Changing a minibinder against CsoR, one residue at a time

The target is the copper-sensing transcriptional repressor CsoR from an unclassified Candidatus Bipolaricaulota bacterium.

Target sequence: MNSSSSLRDDPKLKAQIVRQLRTAEGHLTGIRKMVEEEQYCVDILKQIAAVQGIISRAARILAHAHTLHCVRNAIQQGRGEAAIDELFEALKYLKHF

Starting binder: MSEEELRDAERRAQRRARGAKRRLAELRALPPGDEAERERLIDEILANLAAMIDIVFDPSADQ

Predicted complex (target, then binder):
């Protein structure tokens, strides 16, 4: 893959994704401590679900940004069908969110 | 979410992918020089892909 990255060309996007992932990191640290403290498993599962939501939102934003950034260029370069197929295949790995 | 809901969302996402490819085929068949129609087709490809993404992340989307 030799196209420029949406993240390189959009510093606000990069900062947004980093911020969301930092939030997820903080949540994961708290979840680990809840497990070490042997807290109620249902409460731990709720926190895990919250982290899944944060990660899913970041992935959705990144997918939209990739589509806008890369699809126009791929079409102009004659690679539009491959770009659509690549996007669809990547999303199949994420549909369990 | 039930398996039926997940399969339905997958079918809807596949329809959006096919719609995008259909518009891409129209774009490739477009005579040179019709820039307005070229841009319209590109916008439709992008709209289909945006809808596909939203269905993947929210299976009730686009209903």
């Amino acid at each position: 893959m030799n196209s420029s990255s949406s993240l390189r060309d959009d510093p606000k996007l990069k900062a947004q994704i980093v911020r969301q992932l930092r939030t997820a990191e903080g949540h994961l640290t708290g979840i680990r401590k809840m497990v070490e403290e042997e807290q109620y498993c249902v409460d731990i599962l709720k926190q895990i679900a919250a982290v899944q939501g944060i990660i899913s939102r970041a992935a959705r934003i990144l997918a939209h940004a990739h589509t806008l950034h890369c699809v126009r260029n791929a079409i102009q370069q004659g690679r539009g069908e491959a770009a659509i197929d690549e996007l669809f295949e990547a999303l199949k790995y994420l549909k369990h969110f | 979410m039930s398996e039926e809901e997940l399969r339905d969302a997958e079918r809807r996402a596949q329809r959006r992918a096919r719609g995008a490819k259909r518009r891409l085929a129209e774009l490739r068949a477009l005579p040179p020089g019709d820039e307005a129609e070229r841009e319209r087709l590109i916008d439709e490809i992008l709209a289909n892909l945006a809808a596909m993404i939203d269905i993947v992340f929210d299976p009730s989307a686009d209903q």

Nothing here is measured in a lab; the structures and the effects on binding are all computed predictions.

Does I53→W, in the binder's second helix, cost us any binding compared with the starting design? Yes, the predicted loss is large. Binder I53 rests against target A63 and H64. Tryptophan also reaches target T67, L87 and L91, but binder D54 loses its salt bridge to target R60, and binder L46 leaves target T67. The bulky ring probably pushes its neighbours out of place. The starting design remains the incumbent, the best so far and the basis for the next trial.

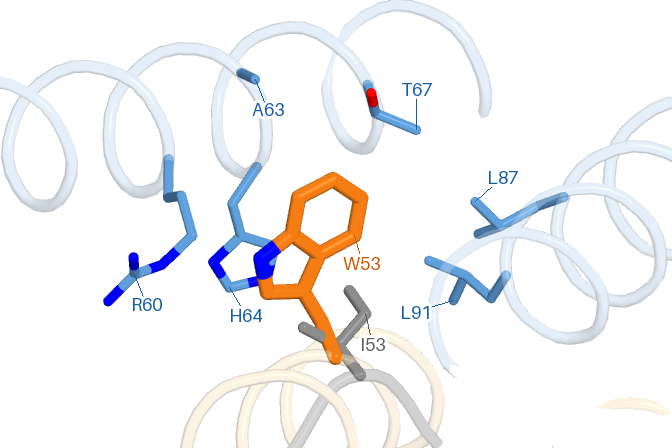
I53→W, with the old side chain in gray, the new one in orange, and target R60, A63, H64, T67, L87 and L91 in blue. Only one of the repeated predictions is pictured each time, with dashes for its possible hydrogen bonds; the text follows the consensus of the predictions, so the two can differ.

Is the K21→R variant a tighter or a looser binder than the incumbent? Neither; predicted affinity is about the same. From the first helix, both side chains lie against target I84 and form a salt bridge with target D85. Arginine does the same job, and lysine stays.

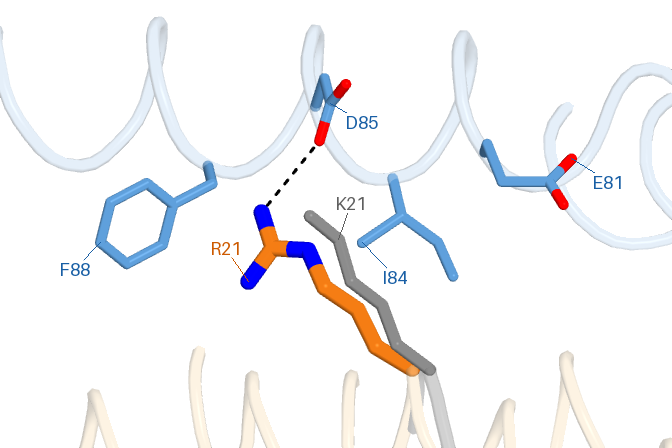
K21→R beside target E81, I84, D85 and F88.

Is binding increased, decreased or unchanged by F57→L? Decreased, in the prediction. Near the end of the second helix, binder F57 spans target S56, A59, R60 and L91. Leucine keeps only A59 and R60 of these, suggesting that it is too small to cover the patch.

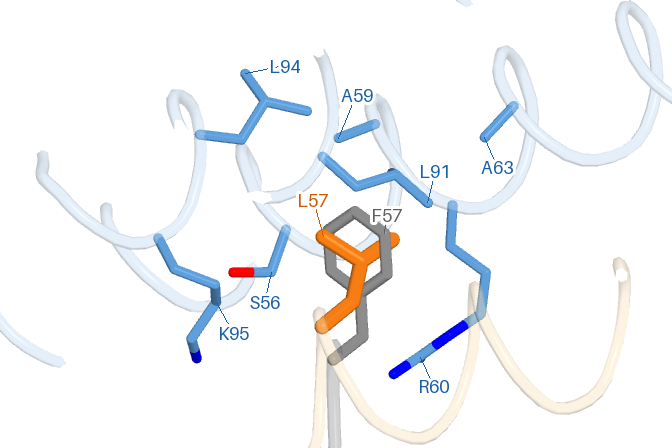
F57→L among target S56, A59, R60 and L91.

Would the F57→M variant bind better or worse than the incumbent? It is predicted to bind worse. Methionine touches target R60 and L94 but gives up S56, A59 and L91. As with leucine, binder D54 also stops nestling against target R60. A broad, rigid ring seems to suit this surface better than either replacement, so F57 stays.

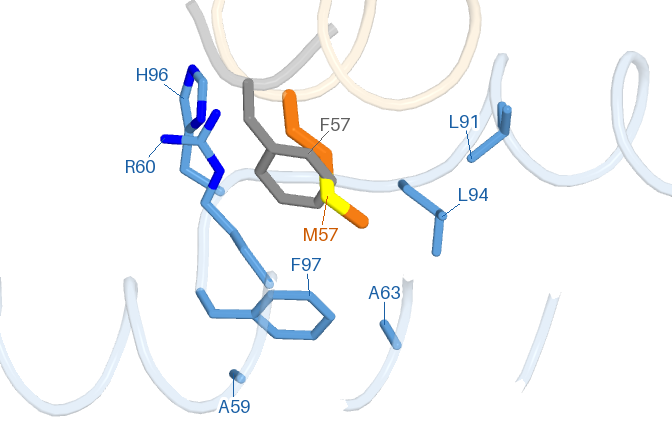
F57→M near target A59, R60, L91 and L94.

Does L49→M cost us anything? No, predicted binding holds. Binder L49, midway along the second helix, sits among target T67, V71, I84 and L87. Methionine trades target V71 and L87 for C70, while contacts elsewhere both form and break. Another hydrophobic side chain apparently serves as well, but with no gain, leucine stays.

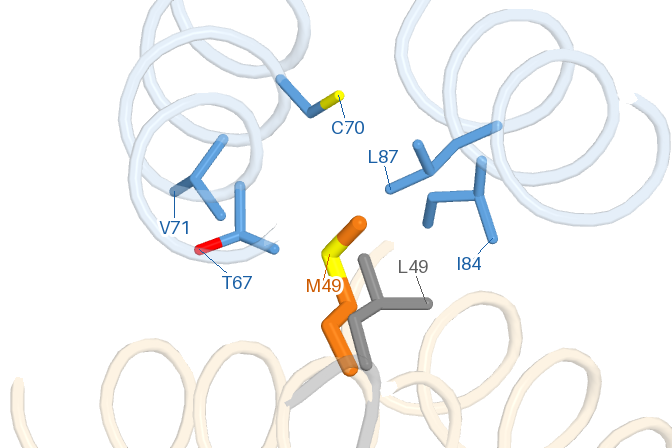
L49→M among target T67, C70, V71, I84 and L87.

Relative to the incumbent, does D43→W make binding tighter or looser? Much looser, as computed. Binder D43, on the second helix, forms a salt bridge with target R72, whereas tryptophan finds no lasting partner. The likely cost is swapping a complementary charge for a large ring with nowhere to settle.

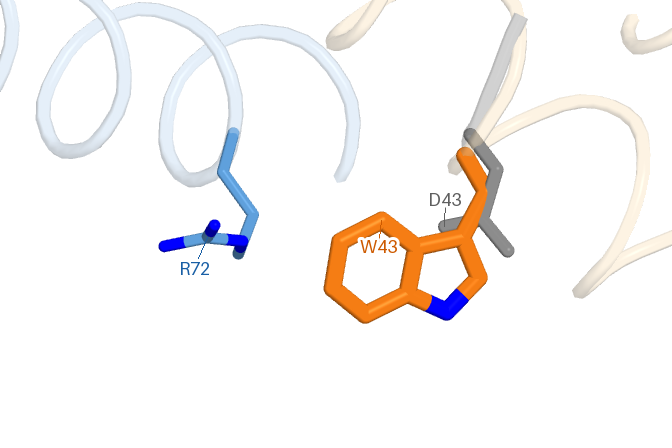
D43→W beside target R72.

Does Q14→M increase binding, decrease it or leave it unchanged? Predicted binding is essentially unchanged. Glutamine and methionine both lean from the first helix onto target F88. The greasier side chain finds nothing new, and the change is dropped.

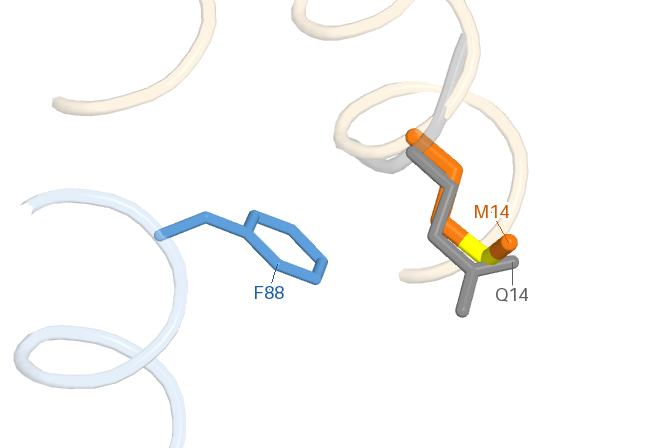
Q14→M beside target F88.

Would the R28→E variant bind better or worse than the incumbent? Better, by prediction. Binder R28, late in the first helix, forms a salt bridge with target E81, while glutamate makes no consistent contact with the target. The contacts do not explain this gain. R28→E is carried forward in the new incumbent.

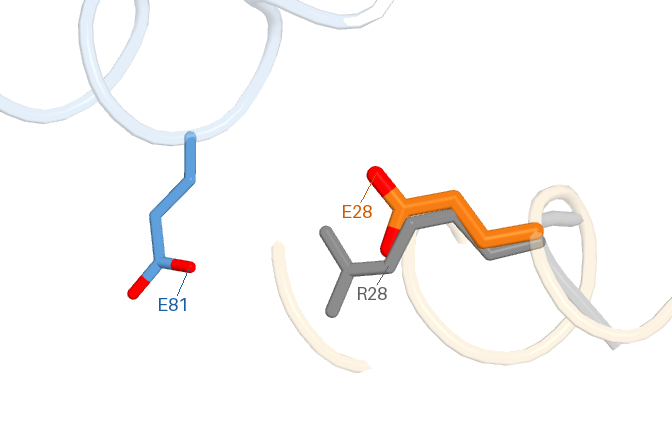
R28→E near target E81.

Is there a cost in binding to I42→L? No, modelled binding holds. Binder I42, on the second helix, lies along target R72. Leucine, the same size but differently branched, keeps that contact and adds target I75. The extra contact brings no clear benefit, so isoleucine stays.

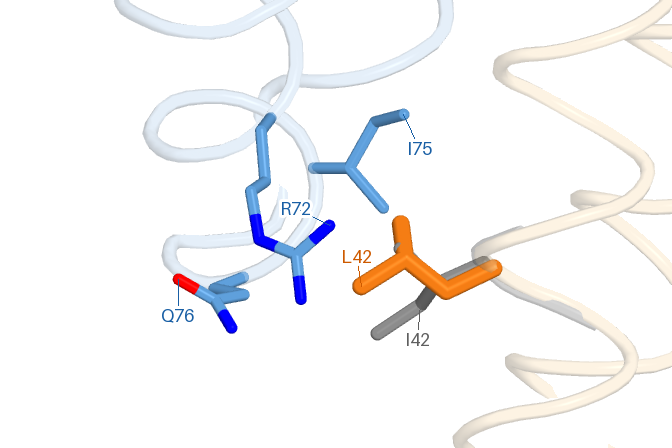
I42→L beside target R72, I75 and Q76.

With E28 now in the binder, does K21→R make binding tighter or looser? Neither; predicted affinity roughly matches the incumbent's. Arginine again preserves the contact with target I84 and the salt bridge to target D85, and again it is not kept.

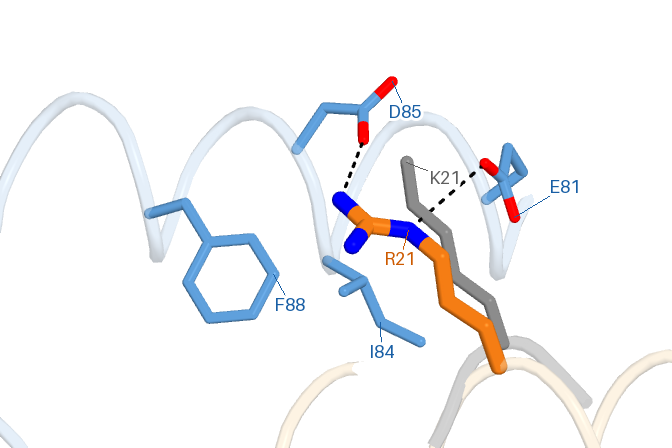
K21→R in the E28 binder, near target E81, I84, D85 and F88.

Is binding increased, decreased or unchanged by A20→G? About unchanged, as computed. Binder A20, in the first helix, only grazes target I84, and so does glycine. The methyl group seems to contribute little to the interface, and the incumbent stands.

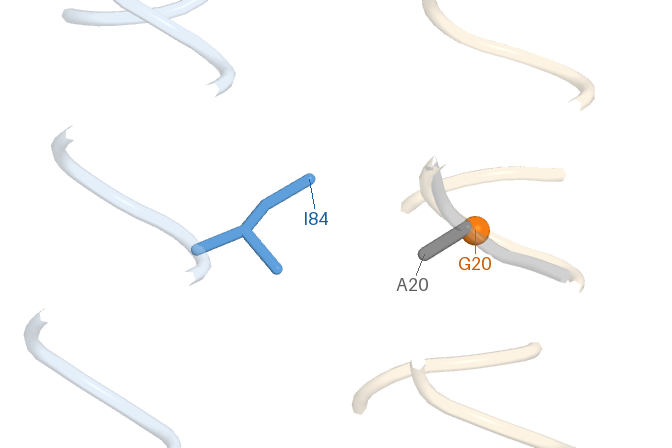
A20→G near target I84.

Would the L46→N variant bind better or worse? It is expected to bind worse than the incumbent. There, binder L46 presses from the second helix against target T67 and R72; asparagine merely brushes target L68 and V71. Binder E39, I42 and D43 all lose hold of target R72 as well, despite new contacts along the first helix. Leucine may be steadying this whole region in a way that a polar amide cannot.

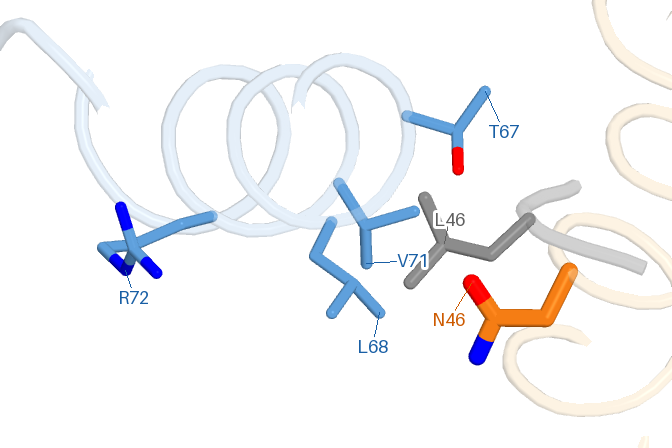
L46→N among target T67, L68, V71 and R72.

Does K21→N cost us any binding? No, it is predicted to hold. The shorter, neutral asparagine loses the salt bridge to target D85 and only skims target I84 and F88, while binder Q14 comes away from that same F88. This salt bridge therefore looks dispensable, though with nothing gained, lysine stays.

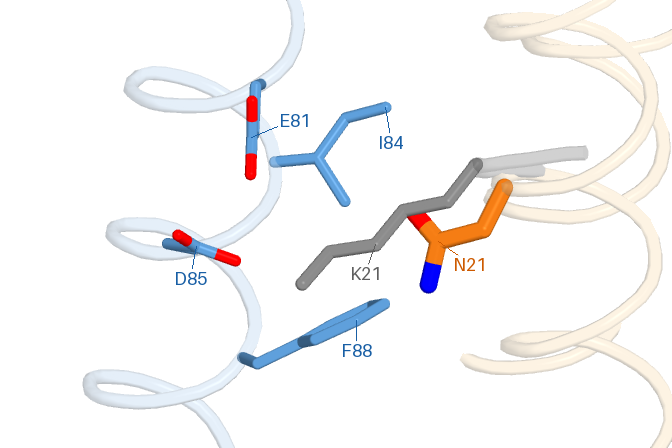
K21→N near target E81, I84, D85 and F88.

Is the L24→W variant a tighter or a looser binder than the incumbent? Far looser, in the prediction. Binder L24, on the first helix, fits against target I75, G80 and E81. Tryptophan exchanges target E81 for G78. Some contacts appear elsewhere, but binder I42 leaves target R72 and binder L49 leaves target L87. The larger ring plausibly shifts how both helices sit.

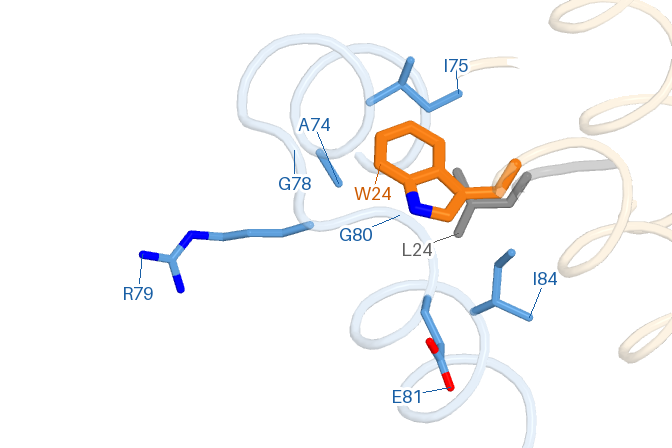
L24→W beside target I75, G78, G80 and E81.

Does A50→L increase binding, decrease it or leave it unchanged? It increases predicted binding. Binder A50, on the second helix, hardly reaches target H64, whereas leucine settles against target H64, T67 and L68. Binder L49 gains target F88 and binder I53 gains target L91, although binder Q14 loses its contact with target F88. Leucine appears to fill space that alanine leaves empty, and it joins E28 in the incumbent.

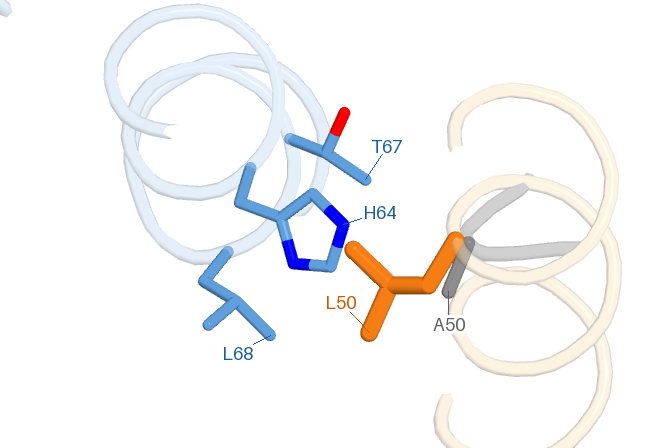
A50→L beside target H64, T67 and L68.

Would the L49→R variant bind better or worse than this incumbent? Far worse, as modelled. Arginine keeps leucine's contacts with target T67, I84 and L87 but loses target F88. Among other shifts, binder A17 also leaves that ring, and binder L50 leaves target L68. Since methionine is tolerated here, the likely problem is burying a charge among hydrophobic residues.

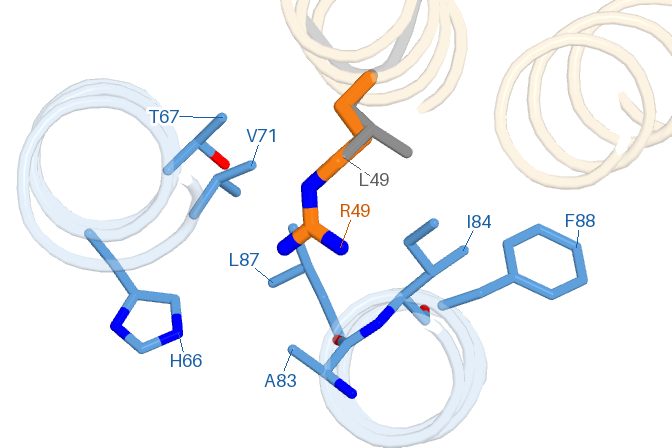
L49→R among target T67, V71, I84, L87 and F88.

Does M52→V cost us anything? No, it gains predicted binding. Binder M52, on the second helix, touches target F88 and L91, and valine retains only F88. A compact, less flexible side chain may fit more easily, but the contacts alone do not account for the gain. The change is kept.

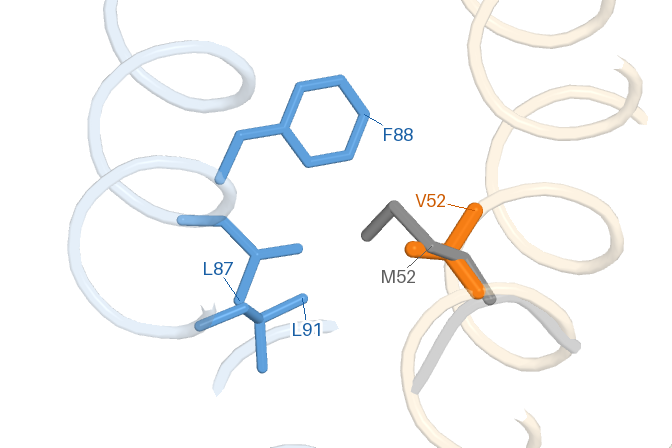
M52→V beside target L87, F88 and L91.

The best design overall carries R28→E, A50→L and M52→V. It is predicted to bind far better than the starting design, and its interface is modelled with confidence.

Final binder: MSEEELRDAERRAQRRARGAKRRLAELEALPPGDEAERERLIDEILANLLAVIDIVFDPSADQ

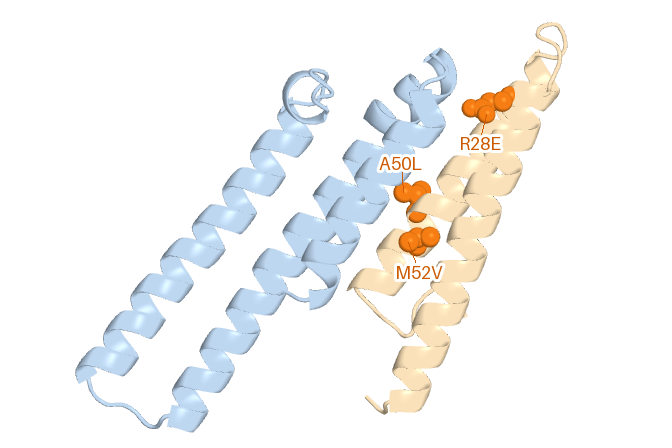
The final complex, with the target in pale blue, the binder in pale orange and the side chains that differ from the start as orange spheres.

What does CsoR want from a binder? The predictions favor a hydrophobic stripe along the binder's second helix. Binder L46 and L50 lie around target T67, binder L49, V52 and I53 cover the patch of target I84, L87, F88 and L91, and binder F57 spreads over target S56, A59 and R60. Size needs matching at each binder position: leucine over alanine at 50, valine over methionine at 52, leucine or methionine at 49, and the aromatic ring at 57. On the first helix, leucine suits position 24, while positions 14, 20 and 21 tolerate the changes tried.

Salt bridges need judging one by one. The predictions favor keeping binder D43 opposite target R72, and binder D54 stays paired with target R60, though it is never changed to test this. The bridges from binder positions 21 and 28 appear expendable, with glutamate preferred at 28. The changes to avoid, by these predictions, are tryptophan at binder positions 24, 43 or 53, a small polar residue at 46, a positive charge at 49 and loss of the ring at 57.